What stands out at this site is a lysine in a target strand, because the starting binder reaches it from several points in its longest loop. The target is a DUF4878 domain-containing protein from Chryseobacterium, and the binder is a nanobody. Structures and binding outcomes alike are computed here, not measured, and could be wrong.

Target: MENQIDLNYENNIAIHIHFFLAFINNFKSQETPLITVVKLISAEEQVDFDVARNYININKVYKDIPENKRKSTWEEFVTFKKNLGKDKKFTNSFKYYDYNIRESINENSSKVEFMSTIPSSKIQSIIYHLELEKKHWIVTSIEYIKRL

Starting binder: QVQLVETGGGLVQAGGSLRLSCAASGRTFSNYAMAWFRQAPGTEREFVALIAMKDGTIYADSVKGRFVISRDNDKNMAYLQMNSLKSEDTAIYYCGATDALFWGTGKRAESIDYWGQGTQVTVSS

Numbering runs straight along each chain as shown. That lysine is K146. Beside it lie the strand residues Y144 and I145 and the loop residues K122 and I123. Across the site, a target helix offers F77 and F80 with the acidic E76 alongside, and a nearby loop adds Y62, D64 and I65. The binder covers the helix mostly with CDR2 and the strand with CDR3. The starting design is the first parent.

The first candidate carries I58G and F102M. In the parent, I58 (CDR2) sits against the target's D64 and I65, while F102 (CDR3) covers K122, I123, Y144, I145 and K146. It would seem that this pair leaves predicted affinity for the target much lower, so the parent stays. The model can't place the variant with confidence, so there are no new contacts to read. Glycine has no side chain to cover I65, which probably hurts.

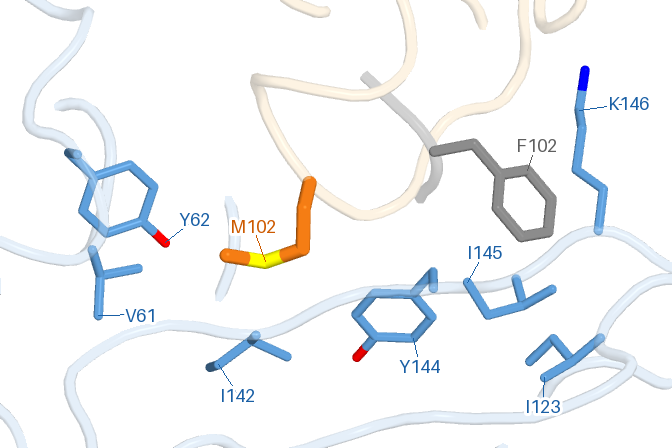
F102M laid onto the earlier design's pose, with the old side chain gray, the new one orange and target residues including I123, Y144, I145 and K146 blue. Each close-up shows one of several predicted models, with close polar atoms joined by dashes; a bond that most other predictions lack is treated as absent in the text.

Next come T98S and L101R, both in CDR3. The parent's T98 hydrogen-bonds to K146, and L101 rests on K81, I123 and Y144. Applied to the parent, the pair strongly disfavors binding, by prediction, and isn't kept. S98 has no steady contact, R101 moves to F80 and L84, and F102 loses K122 and K146. R108 does gain a side-chain hydrogen bond to the backbone of Y144. A likely problem is R101's positive charge close to K122.

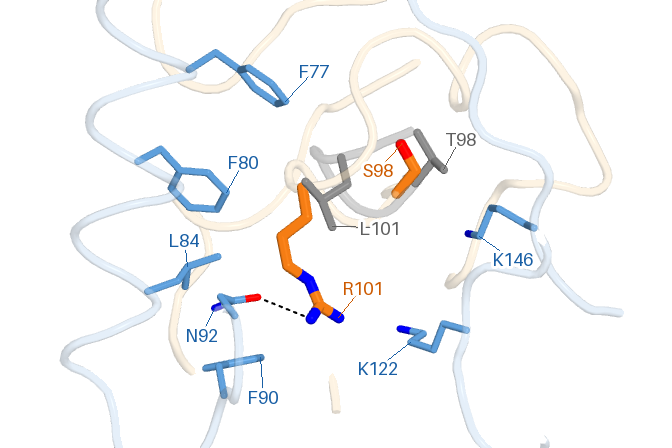
L101R and T98S, shown with target residues including F77, F80, K122 and K146.

The next candidate combines M53R, F102M and S111Q. M53 (CDR2) lies on the target's E76, F77 and F80, F102 has the broad strand contact described above, and S111 (CDR3) makes a backbone hydrogen bond to K146. Modeling suggests that, upon these replacements, the binder loses a lot of affinity for the target, and the parent stands. The new pose is too uncertain to interpret. Arginine might suit E76, but its charge is probably a poor match for the two phenylalanines.

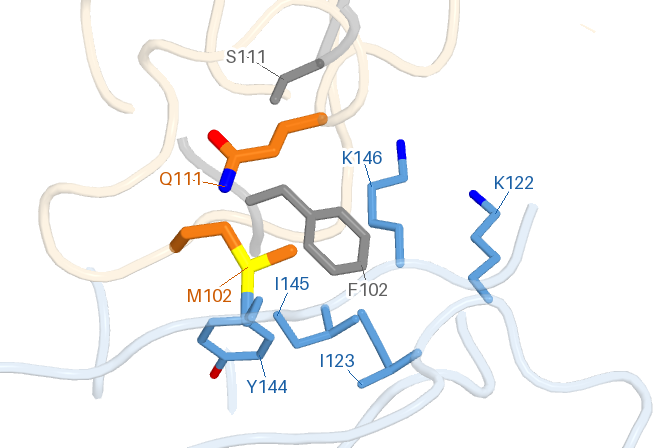
F102M and S111Q, shown with K122, I123, Y144, I145 and K146 of the target.

Now I58L, F102H and I112D. I58 and F102 have the contacts already given, and I112 (CDR3) only grazes K146. This trio appears to impair predicted binding to the target severely, and it is dropped. Again there is no trustworthy placement. Histidine is more polar than phenylalanine, which may cost F102's apolar contacts, but three changes together can't be untangled.

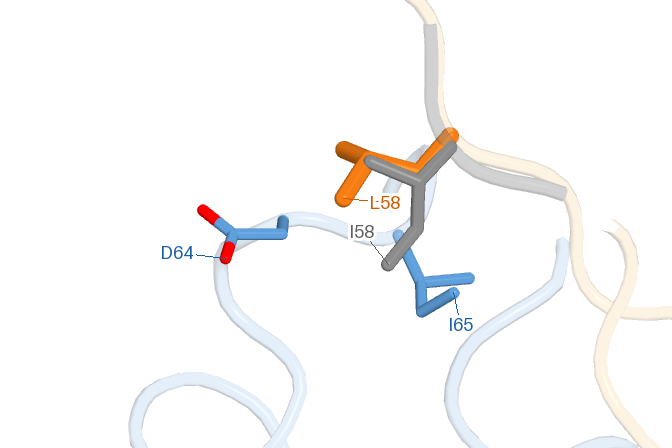
I58L laid onto the earlier design's pose, with D64 and I65 of the target.

M53W and K54A change two neighbors in CDR2. M53 covers E76, F77 and F80, while K54 lies against E76 and makes a backbone hydrogen bond to it. With both in place, the binder is predicted to outperform the parent, and it becomes the new parent. W53 keeps all three helix contacts, and A54 has only a slight touch on E76. Next door, D55 gains contact and a hydrogen bond with S72, plus a backbone hydrogen bond to T73. Tryptophan's larger aromatic surface plausibly suits F77 and F80, though the pair isn't separated.

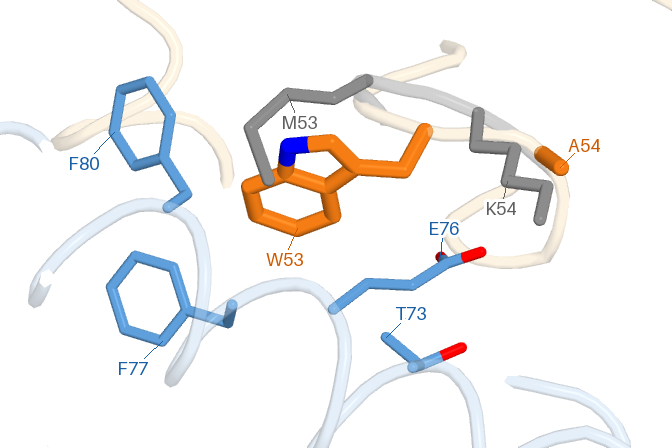
M53W and K54A, shown with T73, E76, F77 and F80 of the target.

On that parent, S30T and W103K are tried. S30 (CDR1) just touches F80, and W103 (CDR3) covers Y62, I65, T73 and F77. It would seem that the two replacements leave predicted affinity for the target far lower, so neither is carried forward. The binder settles in a different pose, where T30 grazes K122 and K103 has only a weak touch on F77. Trading a big aromatic ring for a charged chain probably costs apolar contact.

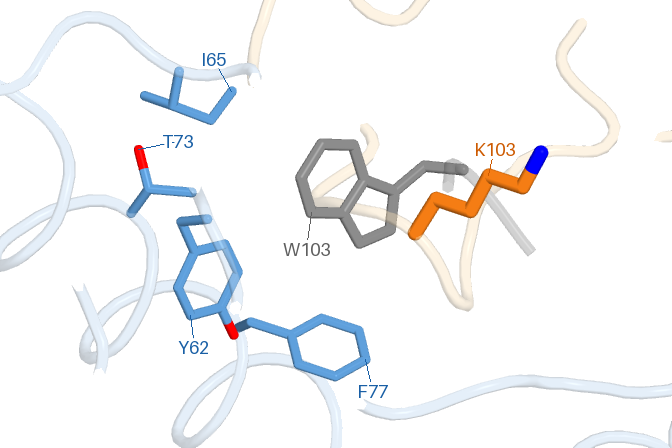
W103K, shown with Y62, I65, T73 and F77 of the target.

A100E and F102Y are both in CDR3. A100 sits against F80, and F102 still spans K122, I123 and the strand from Y144 to K146. Applied to the parent, they strongly disfavor binding in the prediction, and the parent is unchanged. No reliable contacts come out of the model. Glutamate puts a negative charge where A100 met an aromatic ring, a likely mismatch; tyrosine's added hydroxyl may matter too.

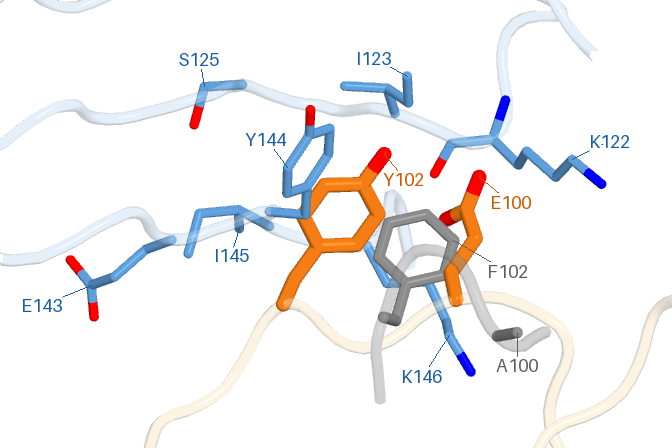
F102Y and A100E laid onto the earlier design's pose, with target residues including K122, I123, Y144 and K146.

The next candidate has A54K and T105Q. The first puts back the lysine that was there at the start; the parent's A54 only brushes E76, and T105 (CDR3) only brushes Y144. Modeling suggests that, upon this pair, the binder gains affinity for the target, so both are carried forward. K54 regains its backbone hydrogen bond to E76, while Q105 still has just a light touch on Y144. Lysine's positive charge near the acidic E76 may help, but the gain can't be assigned to either edit.

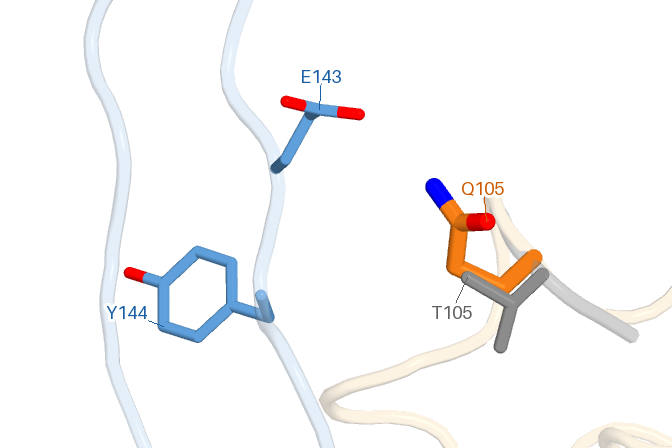
T105Q, shown with E143 and Y144 of the target.

F102L and D113N come next. F102 has its usual strand and loop contacts, and D113 (CDR3) forms a salt bridge with K146. The pair appears to impair predicted binding to the target badly, and the parent remains. The variant's pose isn't dependable. Asparagine has no charge to pair with K146, and leucine has no aromatic ring, so either change could contribute.

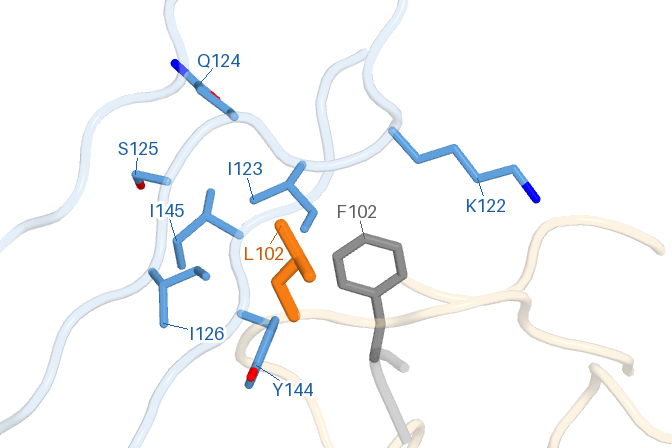
F102L laid onto the earlier design's pose, with target residues including K122, I123, Y144 and I145.

W103F, G106A and E110S all fall in CDR3. The parent's W103 lies on Y62, I65 and T73; G106 and E110 have no steady target contact. With the three in place, the binder is predicted to outperform the parent and takes its place. F103 now meets Y62 and F77, while A106 and S110 still touch nothing steadily. Phenylalanine keeps an aromatic ring there in a smaller size, which may suit the site, but the contacts don't say which edit matters.

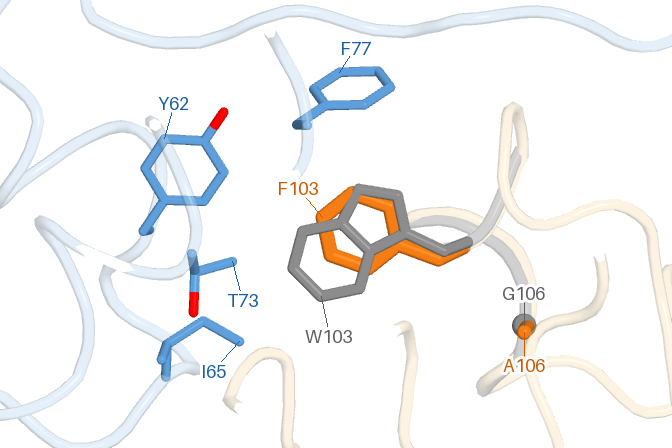
W103F and G106A, shown with Y62, I65, T73 and F77 of the target.

Then W53L and D113Y. W53 covers E76, F77 and F80, and D113 holds its salt bridge with K146. It would seem that this combination leaves predicted affinity for the target much lower, and it is set aside. L53 keeps F77 and F80 but not E76, Y113 rests on K146 without a salt bridge, and D55 loses its S72 and T73 contacts. K54, F103 and Q105 pick up contacts with E76, I65 and E143. Losing the negative charge opposite K146 is one probable cost.

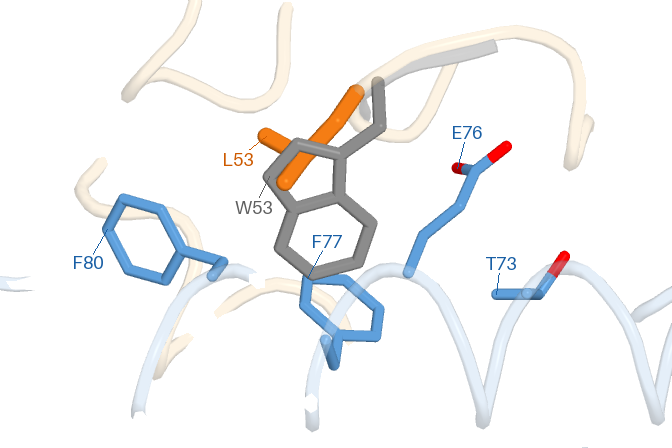
W53L, shown with T73, E76, F77 and F80 of the target.

D55P and D99E follow. D55 (CDR2) touches K69 and S72, hydrogen-bonds to S72, and makes backbone hydrogen bonds to T73 and E76, despite a like charge close to E76. D99 (CDR3) has a salt bridge with K122. Applied to the parent, the pair is predicted to disfavor binding strongly, and the parent holds. There is no confident pose to compare. Glutamate keeps the charge at 99, but proline's side chain can't hydrogen-bond to S72, a likely loss.

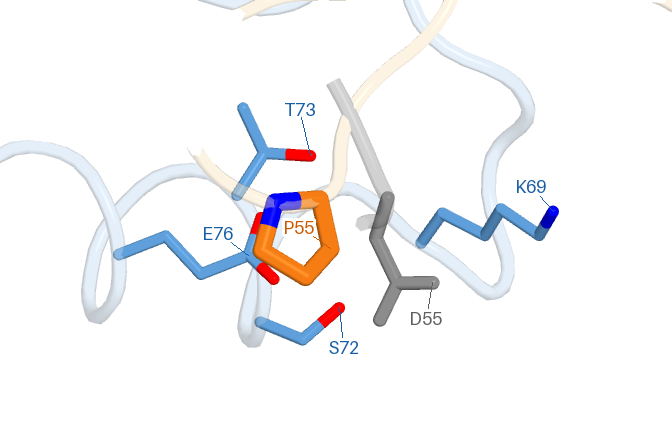
D55P laid onto the earlier design's pose, with K69, S72, T73 and E76 of the target.

N31I and D99S are next. N31 (CDR1) sits against F80, and D99 pairs with K122. Modeling suggests that, upon these replacements, the binder loses affinity for the target, a plain drop rather than a large one, and the parent stays. I31 only skims F80, S99 has no steady contact, and F102 lets go of I145. D55 gains a salt bridge with K69, L101 reaches F80 and F103 reaches I65, apparently without making up the difference. Serine's lack of charge opposite K122 probably contributes.

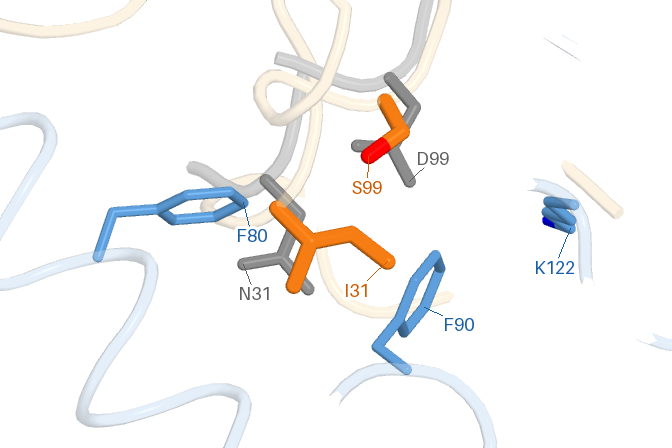
N31I and D99S, shown with F80, F90 and K122 of the target.

I58L returns, this time with D113G. I58 lies on D64 and I65, and D113 pairs with K146. The two appear to impair predicted binding to the target severely, and they aren't kept. L58 holds the same two contacts, but G113 has none, and T98 loses its hydrogen bond to K146. The missing charge at 113 is the more likely culprit, though leucine isn't cleared.

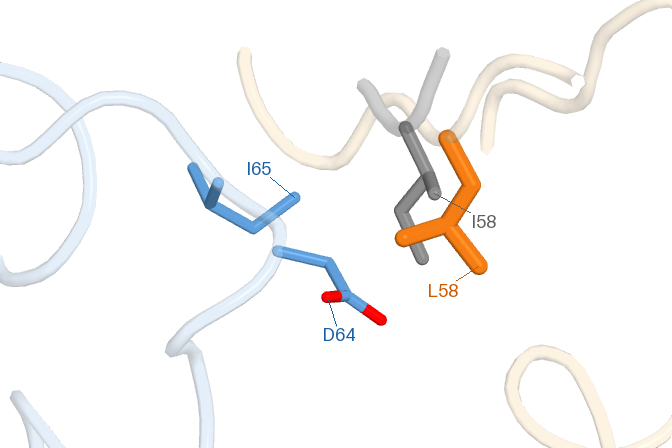
I58L, shown with D64 and I65 of the target.

K107R, S111D and I112W again crowd into CDR3. K107 has a salt bridge with D64, S111 makes its backbone hydrogen bond to K146, and I112 has no steady contact. With all three in place, the binder is predicted to underperform the parent by a wide margin, so the parent stays. The pose is uncertain, and the contacts don't explain the drop: arginine even keeps the positive charge that faces D64.

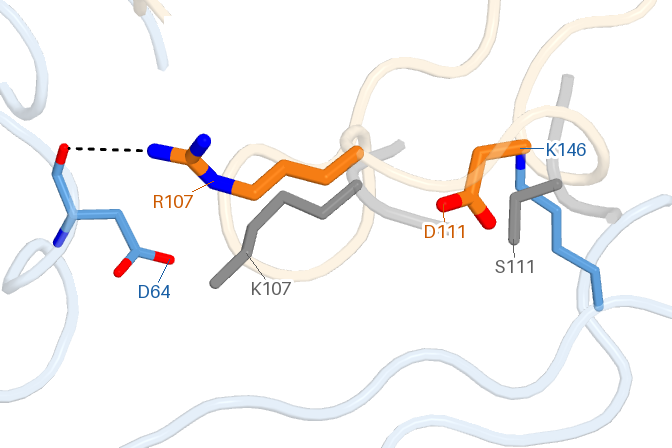
K107R and S111D, shown with D64 and K146 of the target.

Another candidate joins D55R, I58R and D99Q. D55 has the K69, S72, T73 and E76 contacts listed earlier, I58 covers D64 and I65, and D99 pairs with K122. It would seem that this trio leaves predicted affinity for the target far lower, and the parent is untouched. The model gives no firm pose. Glutamine drops the negative charge that faced K122, a plausible part of the loss.

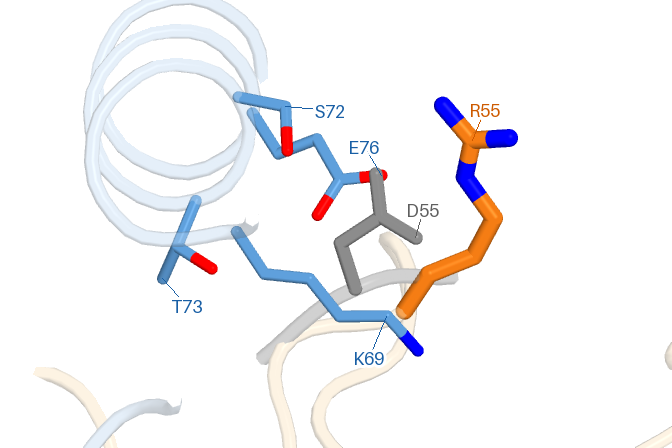
D55R laid onto the earlier design's pose, with K69, S72, T73 and E76 of the target.

That leaves the parent from the W103F, G106A and E110S step as the overall best, predicted to bind far better than the start. It differs from the start by M53W, W103F, T105Q, G106A and E110S.

Best design: QVQLVETGGGLVQAGGSLRLSCAASGRTFSNYAMAWFRQAPGTEREFVALIAWKDGTIYADSVKGRFVISRDNDKNMAYLQMNSLKSEDTAIYYCGATDALFFGQAKRASSIDYWGQGTQVTVSS

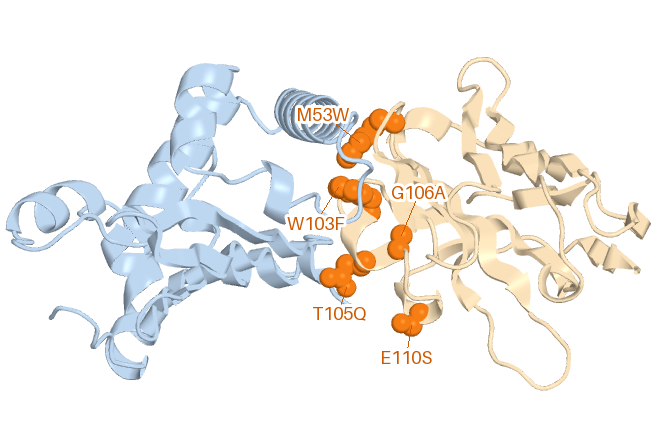
The whole final complex, target pale blue and binder pale orange, with the side chains that differ from the start as orange spheres.

So what does this target want? The predictions favor keeping phenylalanine at 102, over K122, I123 and the strand: methionine, histidine, tyrosine and leucine all come out far worse, though always alongside other edits. They favor an acid at 113 for K146, since asparagine, tyrosine and glycine all do badly in combination. An acid at 99 suits K122, but glutamate hasn't had a fair test on its own.

Against the helix, a large aromatic at 53 looks best for F77 and F80, with arginine and leucine both in losing sets. Position 103 seems to want an aromatic near Y62 and F77, and lysine is a poor bet. D55 is worth keeping for S72 and T73, and I58 for I65; glycine and arginine at 58 look risky, while leucine is unresolved. K54 is sensible beside E76, although alanine also appears in an improved design. K107 faces D64, and T98 and S111 both bond to K146, so I'd leave them alone.

Above all, avoid putting positive charge near K122 or stripping acids away from the target's lysines. Most edits came bundled, so treat these as leanings and test single replacements first.